Side-chain swaps in a minibinder against a TlpA family reductase

The target is a TlpA family protein disulfide reductase from Chromatiaceae.

Target sequence: MAAESDALLTPLSDQPEAPDFELAGPDERIYRLADFTGQPLIVNFWATWCPPCRTEMPSMQRAWEQIEAEGIGMMAINVGEDAETVRAFLEQVPVSFPLPLDTDSKVTQRWPMRGLPTTFVVGPEGRLIYKATGEREWDDPALLEQVRALKTR

Starting minibinder: SKIKELIFILFELARIMYKYRKKLSKEEMEELIDLFKYYREELLEELKEEGLDNDEEYKYKKGDEYSNEFFEEVRAAQ

All structures and binding changes described here are computed predictions, not measurements.

Step 1. With A14R/K61Y, predicted affinity rises. In binder helix 3, K61 has no stable contact, whereas Y61 lies against target R114 and hydrogen-bonds to its backbone. Binder K59 also gains a bond to the backbone of target T133. In helix 1, the new arginine touches target W49, as the alanine did. The tyrosine is the likelier contributor, though neither swap is tested alone. Both carry forward into the current lead.

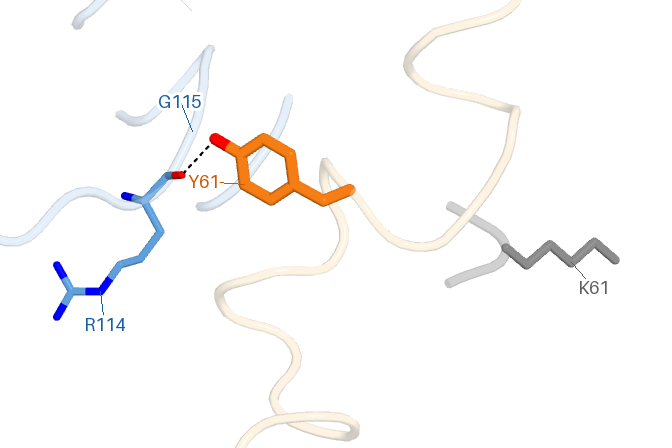
K61Y beside target R114 and G115, with the old binder overlaid on the new pose, the old side chain gray, the new one orange and target residues blue. In every panel, a dashed line is a polar contact in that particular model; the text goes by what most predictions agree on, which may be fewer bonds.

Step 2. F11Y/K59Q/E69F makes the modelled interaction much weaker. F11, in binder helix 1, nestles among target W49, V79, M113, G115 and L116. Tyrosine loses M113 and G115, suggesting that its hydroxyl suits this largely nonpolar pocket poorly. Q59 also gives up the lysine's hold on target T133, while F69 touches target P51 as the glutamate did. The current lead stays.

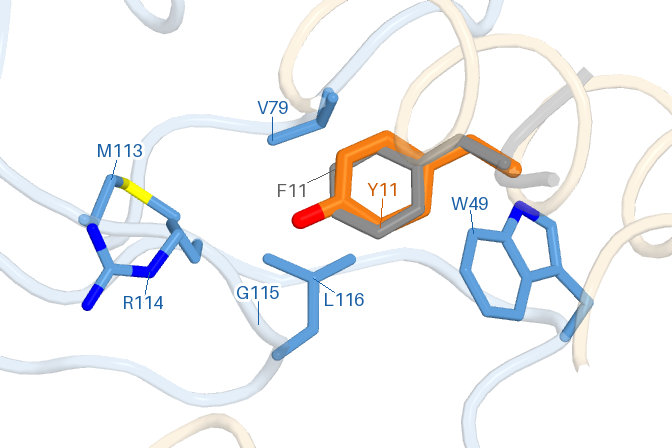
F11Y among target W49, V79, M113, R114, G115 and L116.

Step 3. The R14K/G63S variant is predicted to bind more weakly and is dropped. The lysine still meets target W49, and binder loop position 63 has no lasting contact as either residue. Elsewhere, binder Y58 loses target R114 while binder D55 gains a salt bridge to it. Contacts at the swapped positions do not explain the decline.

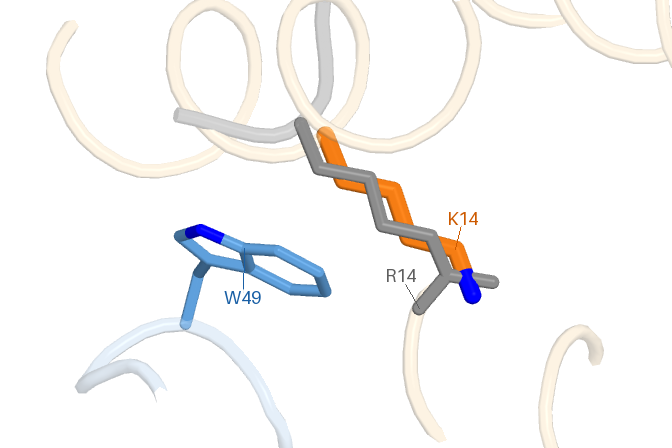
R14K next to target W49.

Step 4. Predicted affinity falls sharply with K19S/E57G/E73F, and the current lead is unchanged. Three binder salt bridges disappear: K19 to target D82, E57 to target K131, and E73 to target R54. Glycine also loses the hydrogen bond to target T133, and the pose shifts. These charge pairs probably help position the binder, and a glycine may additionally loosen helix 3.

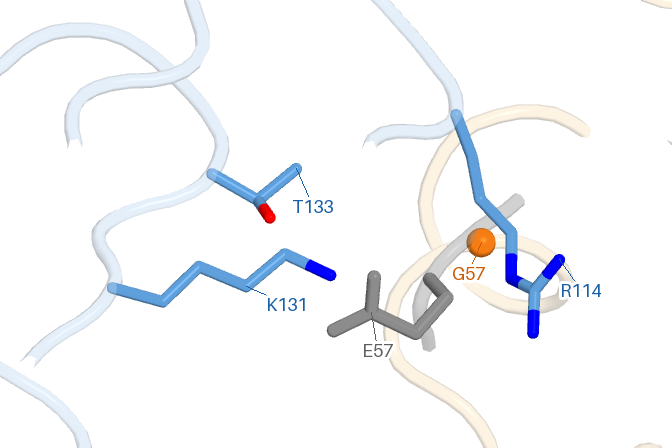
E57G with target R114, K131 and T133.

Step 5. After E57D/E69Q, predicted binding is weaker, so neither swap is kept. The shorter aspartate pairs with target R114, abandoning the glutamate's links to target K131 and T133. Binder Y58 loses R114, and binder K59 loses its bond to the T133 backbone. Q69, in helix 4, still touches target P51. In this setting, the new salt bridge apparently fails to offset what helix 3 gives up.

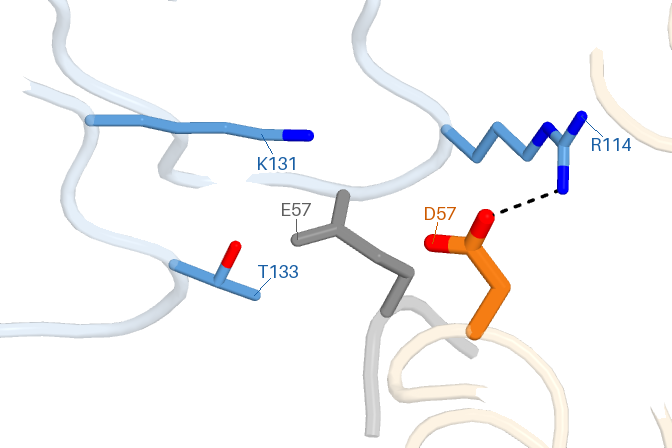
E57D near target R114, K131 and T133.

Step 6. F8M/Y61K/F70Y produces a large decrease in predicted affinity and is set aside. Binder F8 covers target S105, T108 and Q109, but methionine misses S105. Restoring lysine at 61 removes the ring and hydrogen bond at target R114, leaving only a glancing contact with target G134. Y70 sits more closely against target W49 and P51, but the aromatic losses at 8 and 61 seem to outweigh this.

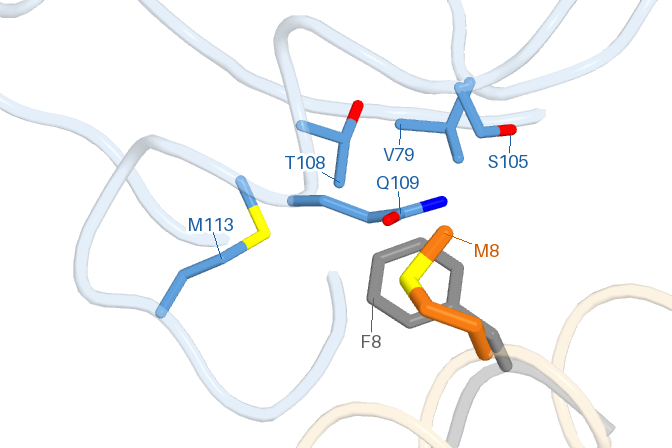
F8M with target V79, S105, T108, Q109 and M113.

Step 7. The modelled interaction gets weaker with E56F/F70Y. Binder E56 only grazes target T133, whereas phenylalanine rests against both T133 and target E4. Y70 makes firmer contact with target W49 than F70 does, though it loses a faint touch on P51. These contacts do not account for the result, and the current lead stands.

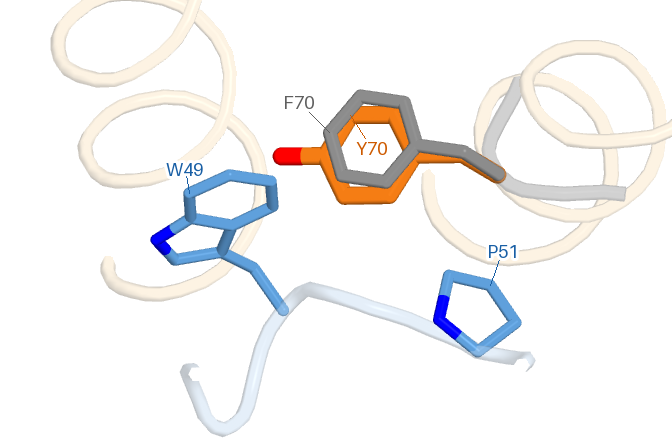
F70Y beside target W49 and P51.

Step 8. For R15I/Y18E, predicted binding is much weaker. Both helix 1 positions still touch target W49, but I15 exchanges target E81 for G80, and E18 loses target T48. A long, positive side chain plausibly suits the acidic E81, while a tyrosine ring offers the T48–W49 loop more surface than glutamate can. The pair is discarded.

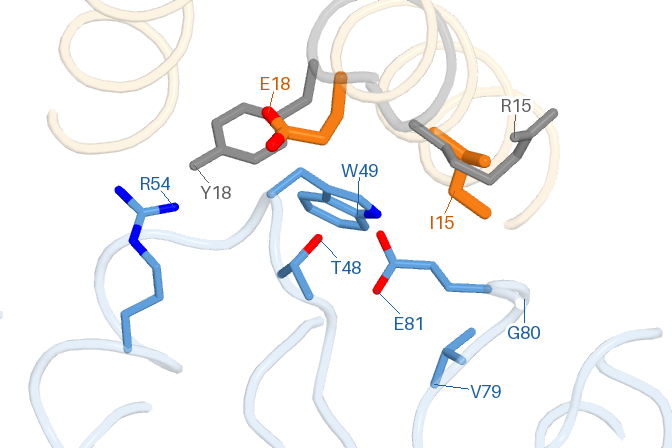
R15I and Y18E with target T48, W49, R54, V79, G80 and E81.

Step 9. E56L/K59M lowers predicted affinity and is not retained. L56 settles against target T133, but M59 loses the lysine's contact and backbone hydrogen bond with that residue. Binder F11 also slips from target M113, and binder Y58 loses its bond to target R114. As in step 7, added nonpolar contact at 56 comes with no net benefit.

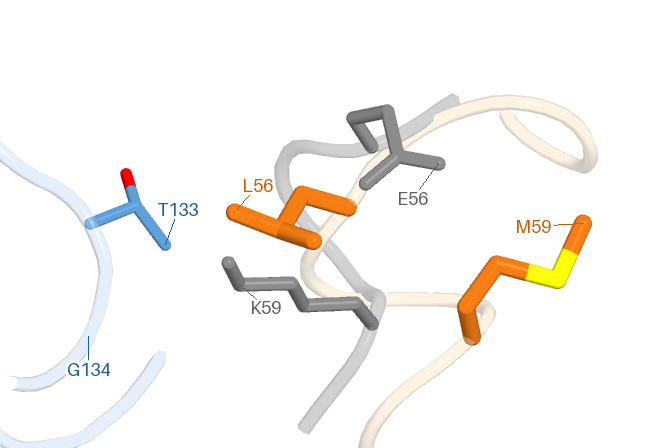
K59M and E56L near target T133 and G134.

Step 10. With E57K/F70L, predicted affinity drops steeply. No reliable pose emerges, so the new contacts cannot be read. Binder E57 pairs with target K131, and a lysine there would face the positive charges of both K131 and R114. Repulsion is a reasonable explanation, although the loss of the ring at 70 may contribute. The current lead remains.

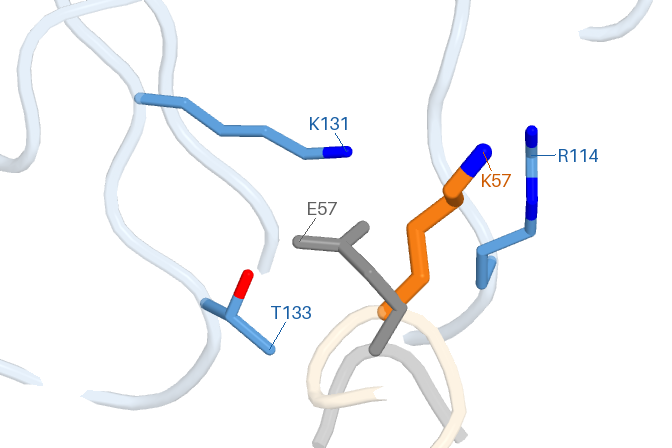
E57K with target R114, K131 and T133, the variant overlaid on the earlier design's pose.

Step 11. R14F/Y58K is predicted to bind more weakly and goes no further. The phenylalanine keeps the arginine's contact with target W49. In binder helix 3, Y58 leans against target R114 and hydrogen-bonds to it, while K58 makes no persistent contact. Replacing a ring with a like charge beside that arginine is the more evident cost.

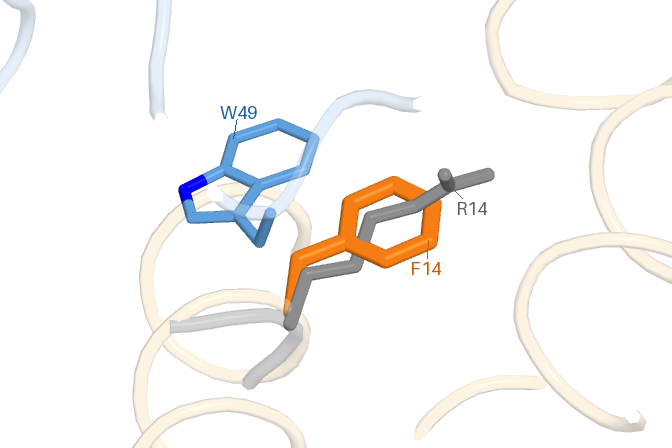
R14F against target W49.

Step 12. Predicted affinity increases with E57D/K62Y/E69K. Binder D57 now forms salt bridges with both target R114 and K131 and keeps the hydrogen bond to T133. Y62 bonds to the R114 backbone, where K62 had no stable contact, and binder D55 also pairs with R114. K69 only brushes target P51, and binder K59 releases T133. Since E57D also appears in the weaker variant of step 5, its value seems to depend on the accompanying swaps. All three enter the current lead.

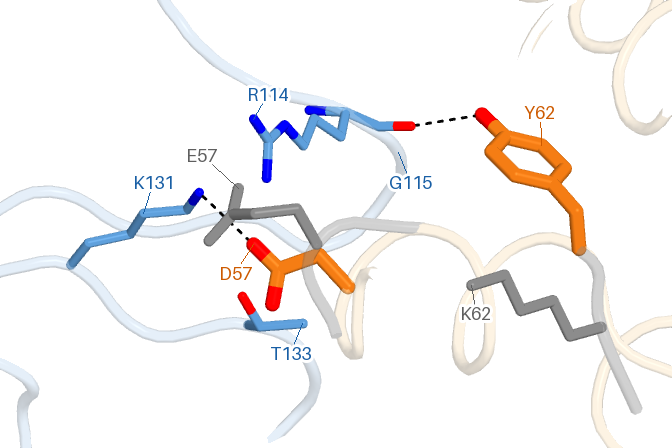
E57D and K62Y with target R114, G115, K131 and T133.

Step 13. F11H/Y58E weakens the modelled interaction, leaving the current lead in place. The smaller, more polar histidine keeps target W49 and L116 but loses V79, M113 and G115. E58 does not engage target R114 despite its complementary charge. Together with step 11, this suggests that position 58 relies on the tyrosine's shape and hydrogen bonding, which charge alone does not replace.

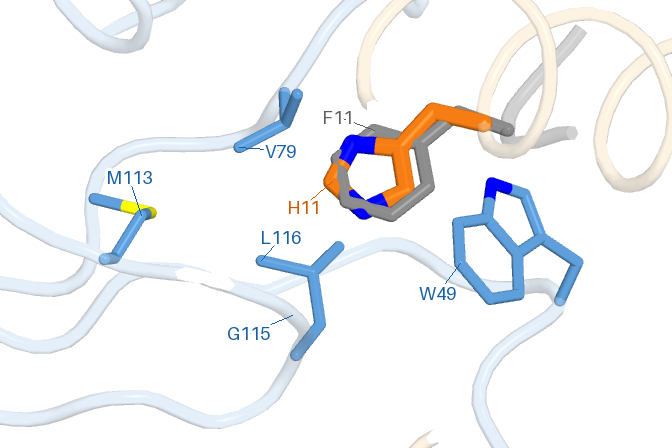
F11H among target W49, V79, M113, G115 and L116.

Step 14. Predicted binding is weaker for I7L/D55N/Y58R, which is rejected. In binder helix 1, L7 makes fuller contact with target R114 than isoleucine does. However, the neutral N55 loses the salt bridge to R114, and R58 loses the tyrosine's contacts with it. Binder D57 also lets go of its bonds to target K131 and T133. Extra nonpolar contact appears to be a poor substitute for this network.

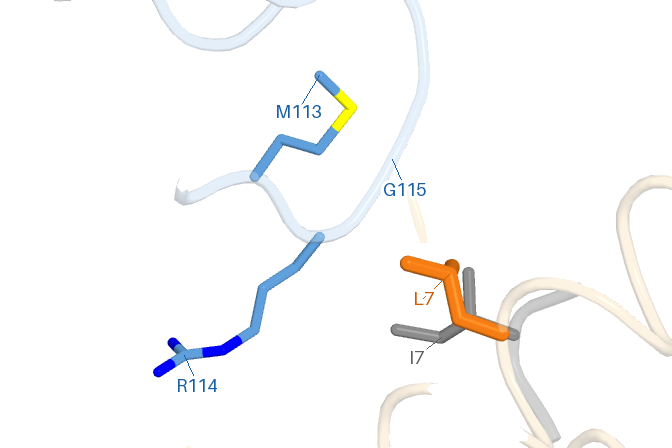
I7L beside target M113, R114 and G115.

Step 15. With F8V/Y60F, predicted affinity decreases, and neither swap carries forward. Binder V8 still touches target S105 and Q109 but no longer reaches T108. F60 retains the tyrosine's contacts with target T133 and G134. Reduced coverage at position 8 is the more visible explanation, though a role for the missing hydroxyl at 60 cannot be excluded.

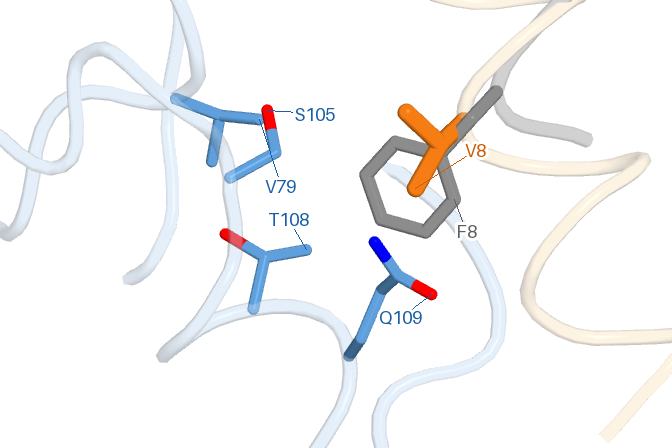
F8V with target V79, S105, T108 and Q109.

Step 16. K48E/K59L leaves predicted affinity essentially unchanged. Neither position 48, in binder helix 2, nor position 59 holds a steady contact before or after the swaps. K59 has been free of target T133 since step 12, which probably explains why it can now be replaced at little cost. The current lead keeps both lysines.

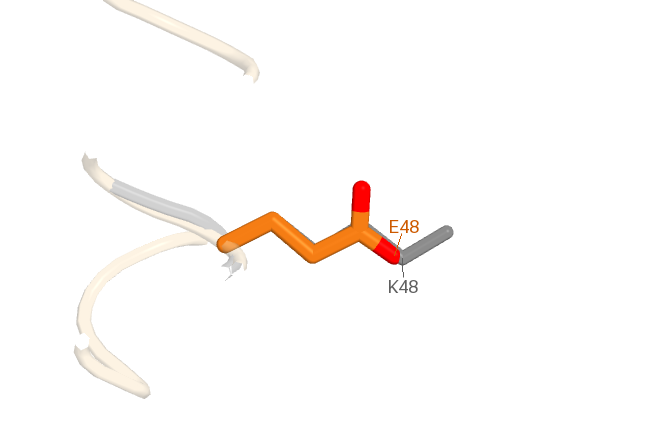
K48E, with no target residue close enough to be drawn.

Step 17. The F11Y/Y58H/F70W variant is predicted to bind far more weakly and is dropped. As in step 2, binder Y11 loses target M113 and G115. H58 only skims target R114 and lacks the tyrosine's hydrogen bond, while W70 moves from target W49 to P51. All three positions keep an aromatic ring, so its size and polar groups appear to matter too.

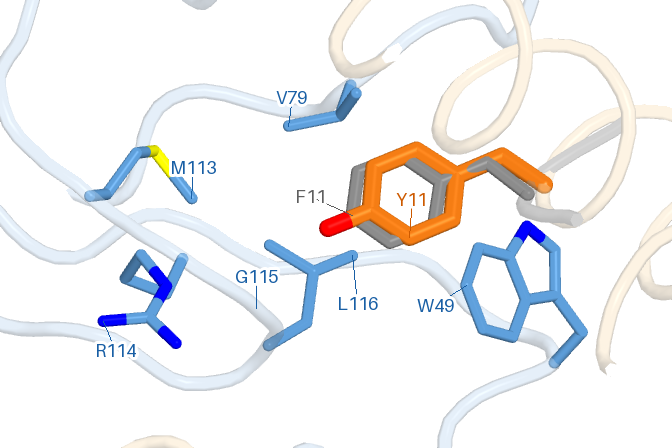
F11Y surrounded by target W49, V79, M113, R114, G115 and L116.

Step 18. R15V/D55W/K69T brings a large fall in predicted affinity. Binder V15 keeps target W49 but loses E81, as isoleucine did in step 8. W55 forfeits the salt bridge to target R114 and finds no other lasting contact. T69 sits closer against target P51, but this apparently cannot make up for removing two charges that complement the target. The current lead holds.

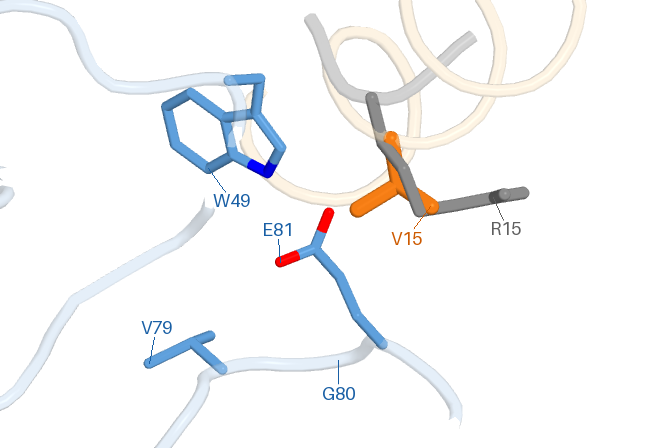
R15V near target W49, V79, G80 and E81.

Step 19. The modelled interaction gets much weaker with F11M/Y61T/Y66W, and the swaps are not kept. In the current lead, binder Y61 lies along target R114 through P117, touches T133, and hydrogen-bonds to T118 and the P117 backbone. Threonine retains only G115, probably the main loss. M11 also misses target V79. In helix 4, W66 spreads across target W49 through P52 but gives up the tyrosine's bond to the L116 backbone.

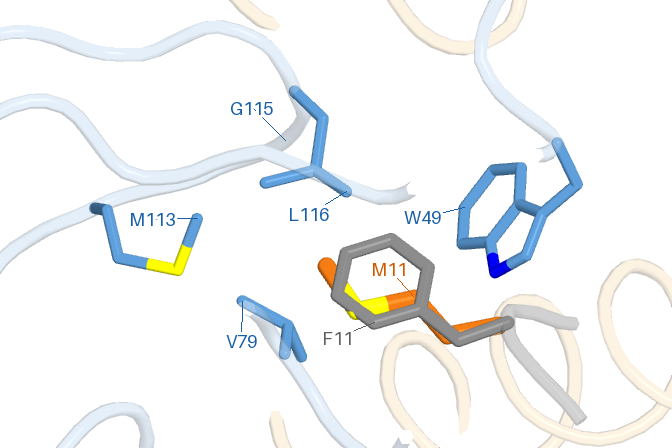
F11M among target W49, V79, M113, G115 and L116.

The best design overall comes from step 12 and differs from the start by A14R/E57D/K61Y/K62Y/E69K. Its modelled interface is confident, and it is predicted to bind much more tightly than the starting binder.

Final sequence: SKIKELIFILFELRRIMYKYRKKLSKEEMEELIDLFKYYREELLEELKEEGLDNDEDYKYYYGDEYSNKFFEEVRAAQ

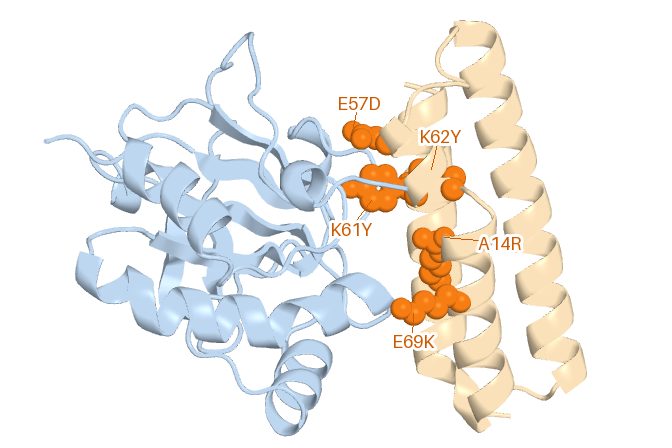
The final complex, with the target pale blue, the binder pale orange and side chains that differ from the start as orange spheres.

Because every step combines swaps, preferences at single positions remain inferences. On binder helix 1, the predictions favor phenylalanine at 11 for the pocket bounded by target W49, V79, M113, G115 and L116, and another at 8 to span target S105, T108 and Q109. Binder R14, R15 and Y18 surround target W49, with the long, positive R15 also reaching E81.

Around target R114, K131 and T133, the predictions favor acids and tyrosines. Binder D55 and D57 supply salt bridges, Y58 and Y61 combine ring contact with hydrogen bonds, and Y62 bonds to the R114 backbone. On helix 4, the favored design keeps Y66 against target P52 and the L116 backbone, and E73 paired with target R54.

The changes to avoid, by these predictions, are a polar ring or methionine at 11, nonaromatic residues at 8 and 18, short nonpolar residues at 15, loss of the acid at 55 or 57, and replacement of tyrosine at 58 or 61. Added bulk at 56, 66 or 70 shows no benefit in the combinations tried, even where it creates new contacts.